Interviewer: The target is a DUF1795 domain-containing protein from Armatimonadota, possibly a single domain of it, and the design is an 81-residue minibinder.

Target sequence: MDVLLSLLCAVSFAGPRSGPASFETTPKLLTQAQTSGTLAWKRKSLEELQMSVELPVAPEKIRLELNSATMRQISQVQSYKAVVDEVLFRFTFVTYAAGAEVDLQRASDGAISNLRGTSGVTELKYKTERTKVSALEALRIEATYQFRASPVSYIALIVGDGQRLWQASAMYRTASASQEQTAKRVMASVTISKE

Starting binder: MEELKEEEGEIDLSEFKGFAKALYRKAEDGSLEVYIYKDDDGKPVLYAAFKYPIKEGSTDEEIAEDVINMFFMQYNSDRSL

Predicted starting complex, target first:
């Protein structure tokens, strides 16, 4: 299911004039919210990420726009996104360049720093917890923040093994119990199938 | 002709680097359309458009703000690990 395409709505402007000429060709940014209550939940295998997760929609592969300093540290990156019940999910796999090993605490610090540095984010509060995913060492982040005066919740799971790092995350409205339920279901389902 | 009708609205997005504004209006089917414009050398250029169901108890502006928040959360996420 293409989150943008099946719900892609051609937008027309009244009048023959100055409507944007590119609306019919606007890429897959036109989106209608998808609800989990009308869709079948299935385990989705993201082979490029060596990861699987339960989702009621097909996740979409994306290209990350990373700065050059970050790009010099990695040899491979693959990322997917999905939107379900207005919960934003990201799933990412990174292989670091030769001679580098994953430092989970540093990766977690980086994720928090990225949130704190994002325009519109204030009042960031978080905690981290060591855990395991598929027998691999992991850090779980739970955070809340205000984005343009709206409370947002963030869950991240960062898993490391040698030069390999897996990250899954969910962002959702703090006040929405249904979004929280969807986020936690997906995040709890994350499985790493290394090799 | 490019002037907004009274049932349409505009939200300044210049706080976000590279963005100009968003416009929103109610569609024929009762959903809200939200258009996000980047700033190309002082000229607004359409970057994204959304069609969102109307939510009971919310104004058009509140819905548009929520759409904008979701857009930027995703946009910012795409630019970080």

What is the site like?

Designer: The target's strands present nonpolar L88, F147, V152 and M171 alongside charged K81, R90 and R173. Its loops add F23, E86 and R148, and a helix supplies L29. The binder faces this surface mainly with its helix. All structures and binding effects here are computed estimates, untested by experiment.

Interviewer: The opening round changes the binder's F to Y at position 72 and L to R at position 81. What happens?

Designer: Predicted affinity falls, so the starting binder remains the working design. F72, in the helix, rests against target F147, while loop residue L81 only grazes the target. The variant has no reliable modeled placement. Both substitutions add polarity, but their effects can't be separated.

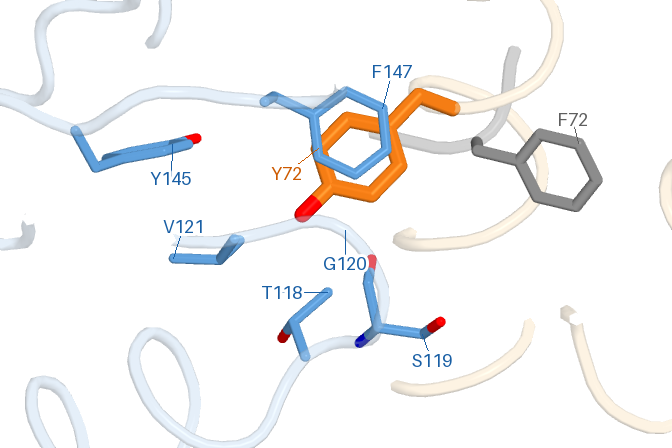
F to Y at position 72, overlaid on the earlier pose near target Y145 and F147, with the old side chain gray, the new one orange and target residues blue. These views use one predicted model apiece and draw its polar contacts as dashes; the discussion ignores those that don't recur across predictions.

Interviewer: What about E to L at position 2?

Designer: That is predicted to be neutral, and it isn't kept. Neither side chain at this loop position makes a lasting target contact. The binder shifts and its F50 loses contact with target L29, at no evident cost.

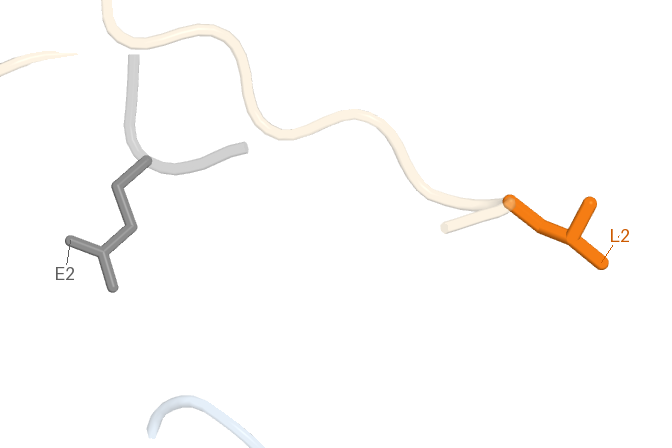
E to L at position 2, with the old binder overlaid on the new pose and no target residue close enough to show.

Interviewer: And E to N at position 65?

Designer: Predicted affinity rises, and this becomes the working design. In the binder's helix, E65 forms a salt bridge with target R148. N65 hydrogen-bonds to it instead, and the pose moves. The shorter, neutral amide may fit better here, so opposite charges are not automatically the best pairing.

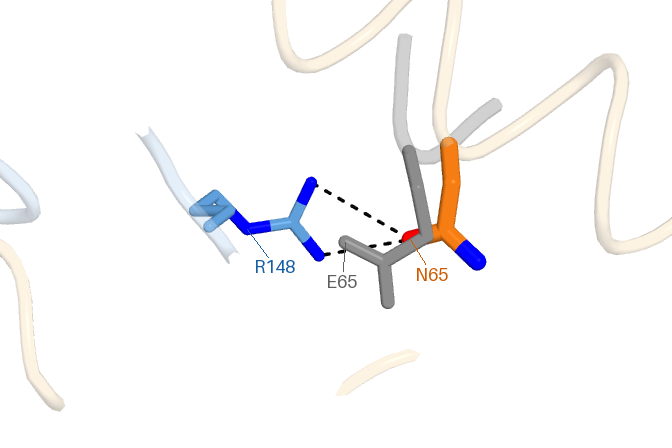
E to N at position 65, beside target R148.

Interviewer: How does Y to W at position 75 fare?

Designer: Predicted binding stays about level, so tyrosine remains. Neither ring at this helix position holds a steady target contact in this comparison. As the pose adjusts, binder M70 reaches target L88, while binder Q74 leaves it and binder F16 leaves target G120. Those changes may cancel out.

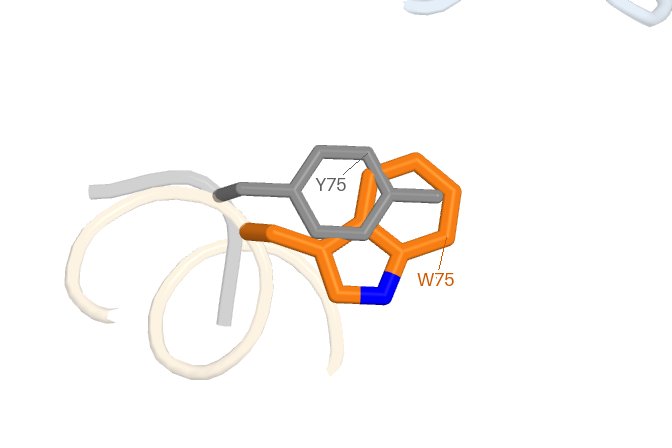
Y to W at position 75, with no target residue near enough to draw.

Interviewer: What does L to Q at position 23 do?

Designer: The calculation is indifferent, and the working design stands. This position, in the binder's second strand, has no stable target contact with either side chain. The pose shifts and binder Q74 comes away from target L88, apparently with little consequence.

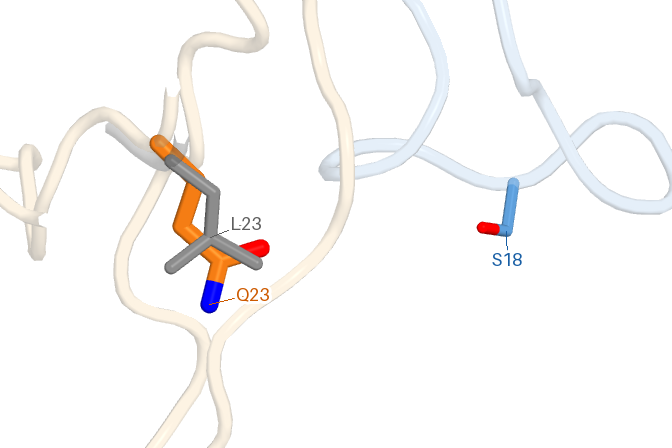
L to Q at position 23, near target S18.

Interviewer: Next come Y to R at position 35 and S to N at position 77.

Designer: Together they are predicted to strengthen binding, and both carry forward. Y35, in the third strand, lies against target F13, a contact R35 gives up. In the helix, S77 makes hydrogen bonds to target R90, including through the backbone. N77 keeps the backbone bond and nestles against that arginine. In the shifted pose, binder D78 gains target K81 and binder L81 gains target L8, while binder M73 loses target M171. A closer fit at the helix end is plausible, though neither substitution can be credited alone.

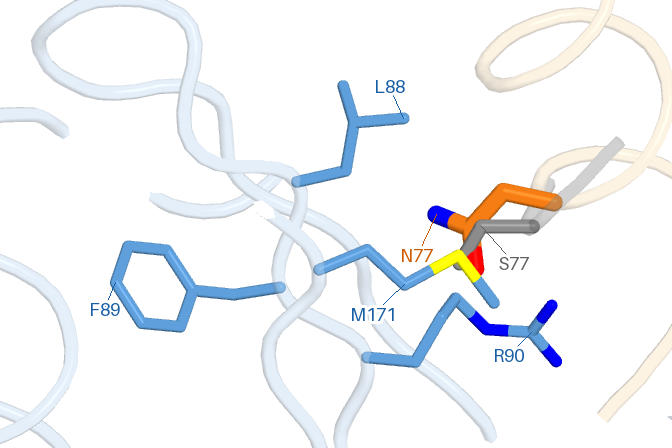
S to N at position 77, among target L88, F89, R90 and M171.

Interviewer: What about N to S at position 69, with S to N at position 80?

Designer: Predicted affinity falls sharply, and both are dropped. Helix residue N69 lies against target F147 and R148 and hydrogen-bonds to R148 and S150. Loop residue S80 has a backbone hydrogen bond with target R90. The variant's placement is uncertain. Serine may be too short to do N69's work, or asparagine may disturb the loop.

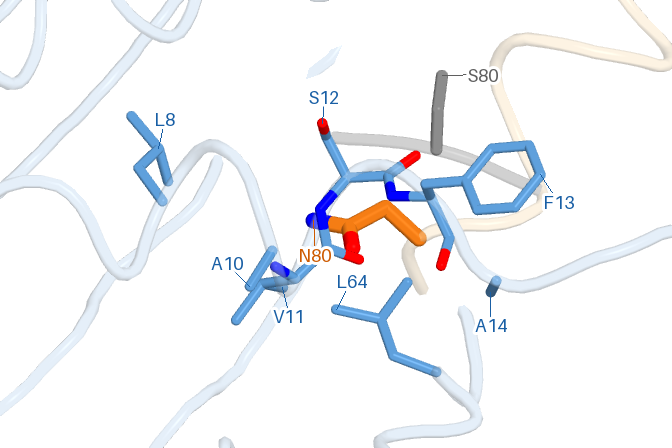
S to N at position 80, overlaid on the earlier pose near target L8, V11, F13 and L64.

Interviewer: And F to V at position 50, with M to F at position 70?

Designer: The calculation favors this pair, which joins the working design. Position 50, in the fourth strand, touches target L30 with either side chain. In the helix, M70 contacts target L29 and E86, whereas F70 contacts E86 and L88. Binder Y52 also gains target E86, and binder M73 regains target M171. The broad ring may cover L88 well, but the smaller valine could contribute too.

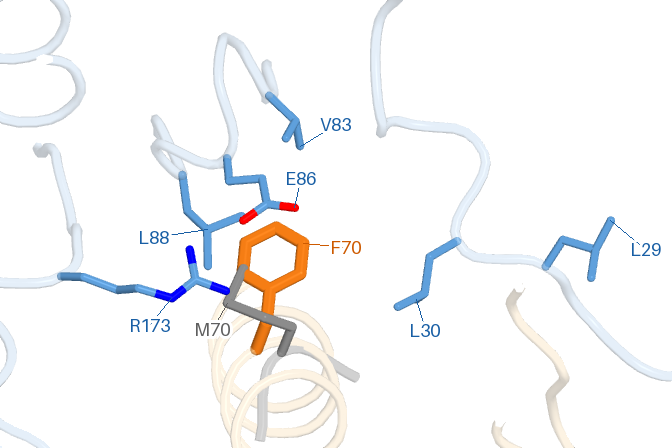
M to F at position 70, with target L29, E86 and L88 nearby.

Interviewer: What follows from V to N at position 45 and F to Q at position 72?

Designer: They are predicted to be strongly deleterious, so neither stays. Position 45, in the fourth strand, has no steady target contact before or after. Q72 still touches target F147, although the pose moves. A polar amide is probably a poor partner for that ring, and losing a strand-friendly valine could also unsettle the binder's fold.

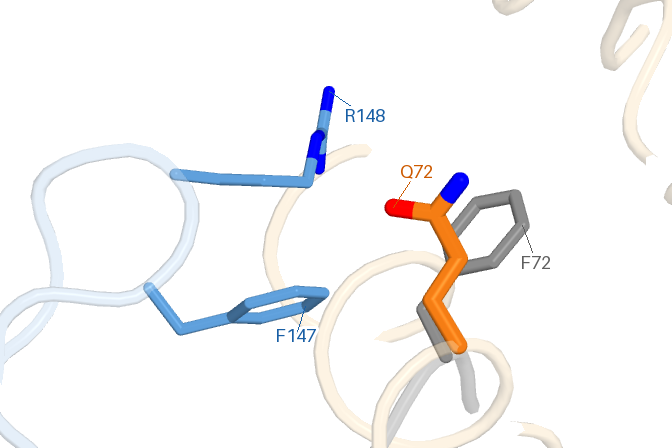
F to Q at position 72, next to target F147 and R148.

Interviewer: What about F to L at position 72, by itself?

Designer: This is predicted to be beneficial, and leucine enters the working design. It retains the contact with target F147. Binder F16 gains target G120 and binder N77 gains target M171, while binder Y52 loses target E86. My inference is that a smaller side chain that is still nonpolar lets its neighbors settle closer.

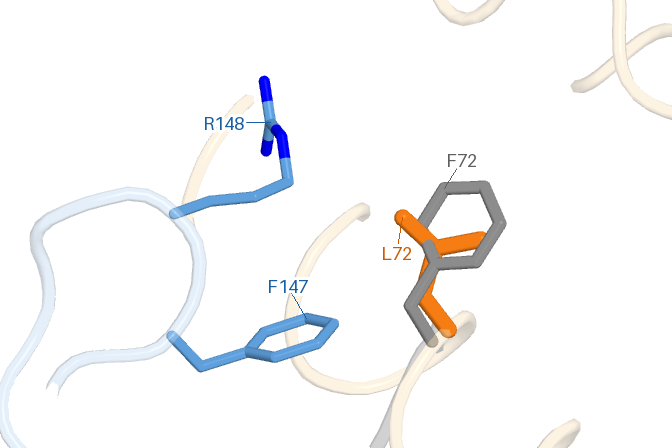
F to L at position 72, alongside target F147 and R148.

Interviewer: How about R to L at position 79?

Designer: It is predicted to weaken binding greatly, so arginine stays. R79, at the helix end, lies against target F23, and L79 finds no lasting partner. The binder shifts, its N76 gaining target T118 but its N77 losing packing with target L88 and R90. Arginine's long, positively charged side chain can suit an aromatic ring, and may hold this end in place.

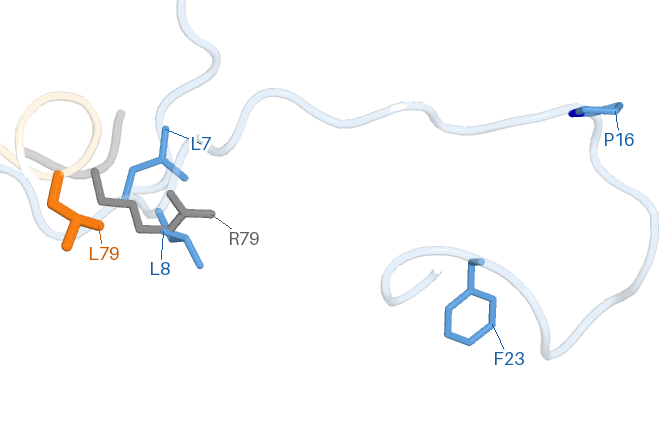
R to L at position 79, near target L7, L8, P16 and F23.

Interviewer: Then V to L at position 50, with N to D at position 69?

Designer: The pair is disfavored by the calculation and discarded. Strand residue V50 brushes target T31, while L50 has no steady contact. D69 keeps asparagine's packing on target F147 and R148 and its hydrogen bond to S150, and forms a salt bridge with R148. Binder D66 gains a backbone hydrogen bond to target R173, but binder N77 loses target M171. The contacts don't clearly explain the result, though partly burying a charge could be costly.

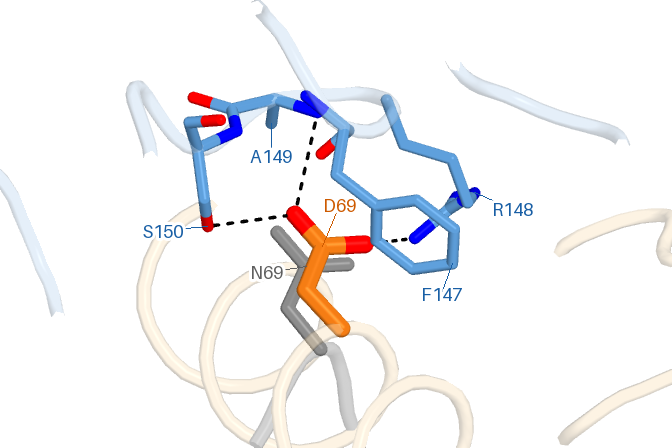
N to D at position 69, beside target F147, R148 and S150.

Interviewer: What happens with L to D at position 72 and L to I at position 81?

Designer: Predicted affinity falls steeply, and the working design is unchanged. L72 sits against target F147, whereas loop residue L81 only skims the target. No dependable pose emerges for the variant. A charge beside F147 is the likelier cause, consistent with the other polar residues tried at 72, but each of those also came with a second substitution.

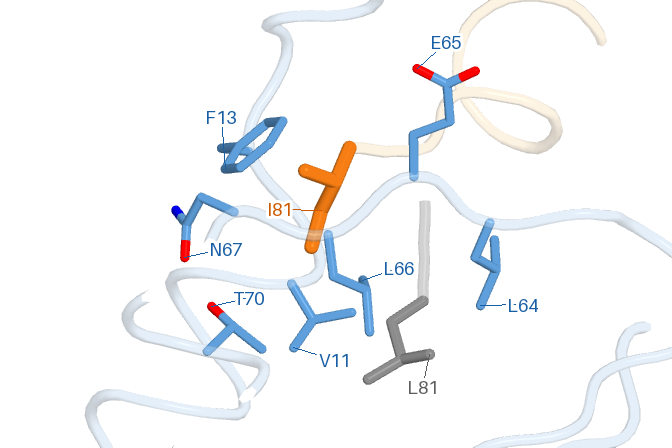
L to I at position 81, overlaid on the earlier pose near target V11, F13 and L64.

Interviewer: And E to Y at position 15, with K to V at position 51?

Designer: These are predicted to weaken binding, and neither is adopted. Loop residue E15 has no steady target contact by now, and Y15 adds a hydrogen bond to target R148. In the fourth strand, V51 loses lysine's light touch on target T31. The pose changes, with binder N76 gaining target T118 and binder N77 losing target M171. The new bond may not offset that rearrangement.

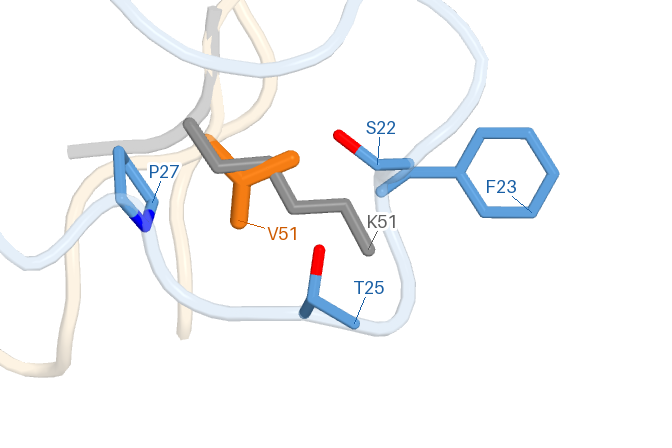
K to V at position 51, with the old binder overlaid on the new pose near target S22, F23, T25 and P27.

Interviewer: What about D to E at position 66?

Designer: Predicted affinity falls, so aspartate remains. Helix residue D66 makes a salt bridge with target R173, despite lying near the like charge of target E86. E66 has no stable target contact, and the pose shifts. Since the charge is the same, side-chain length appears to matter.

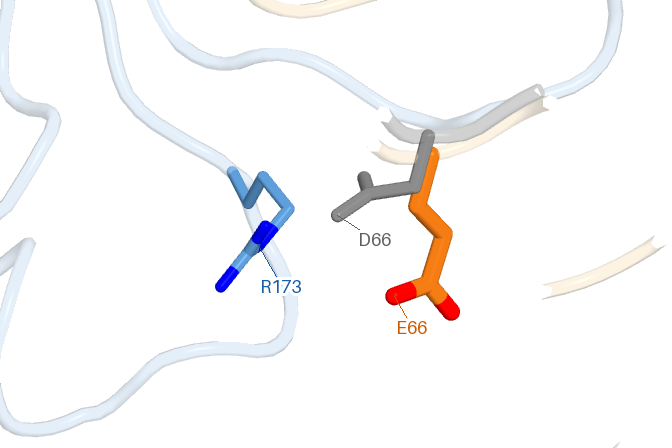
D to E at position 66, with target R173.

Interviewer: And Y to M at position 47, with N to L at position 77?

Designer: The calculation disfavors them, and both are left out. Y47, in the fourth strand, rests on target F23, which M47 merely grazes. N77 contacts target L88, R90 and M171, with a backbone hydrogen bond to R90. In a shifted pose, L77 touches target K81, L88 and R90, but loses M171 and that bond. Either the missing ring or the altered helix end could be responsible.

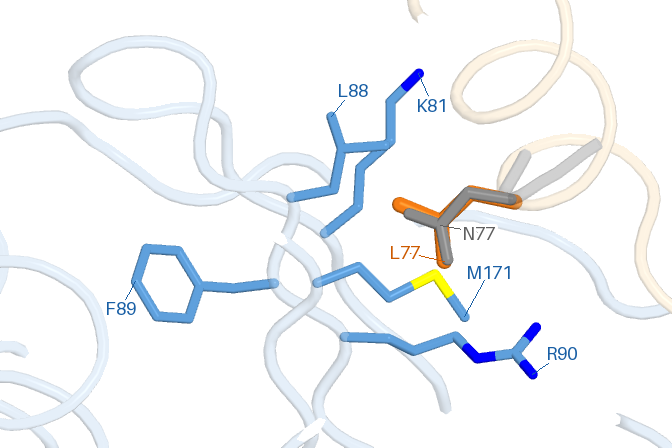
N to L at position 77, among target K81, L88, R90 and M171.

Interviewer: Which design comes out best overall?

Designer: The one carrying R35, V50, N65, F70, L72 and N77. Its predicted binding is far stronger than the starting binder's, and its interface is modeled with confidence.

Final binder: MEELKEEEGEIDLSEFKGFAKALYRKAEDGSLEVRIYKDDDGKPVLYAAVKYPIKEGSTDEEIANDVINFFLMQYNNDRSL

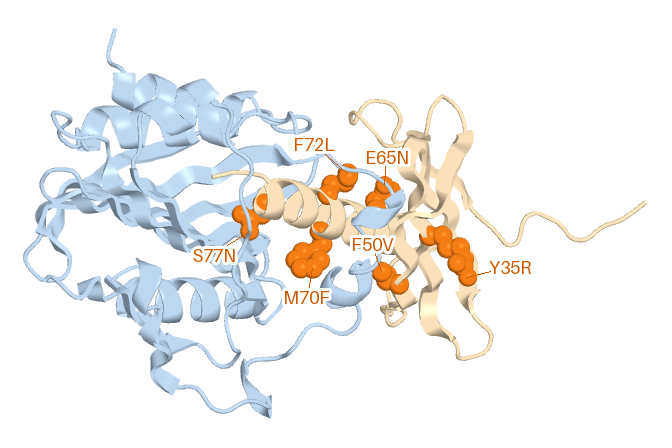
The final complex, with the target pale blue, the binder pale orange and side chains that differ from the start as orange spheres.

Interviewer: So what does this target want from a binder?

Designer: The predictions favor a helix with well-fitted nonpolar side chains: L72 against target F147, F70 against L88, and M73 reaching L88, F147, V152 and M171. Binder F16 adds packing around target F147 and R148. They favor neutral amides at binder positions 65 and 69 for target R148, and a short acid at 66 for target R173. At the helix end, binder N77 and S80 make backbone hydrogen bonds to target R90, and binder D78 pairs with target K81. Binder Y47, Y75 and R79 gather around target F23.

The clearest things to avoid, according to the predictions, are lengthening binder D66 and trading R79 for leucine. Polar residues at 72 and replacements for N69 or N77 also look unfavorable, though that evidence comes from paired substitutions.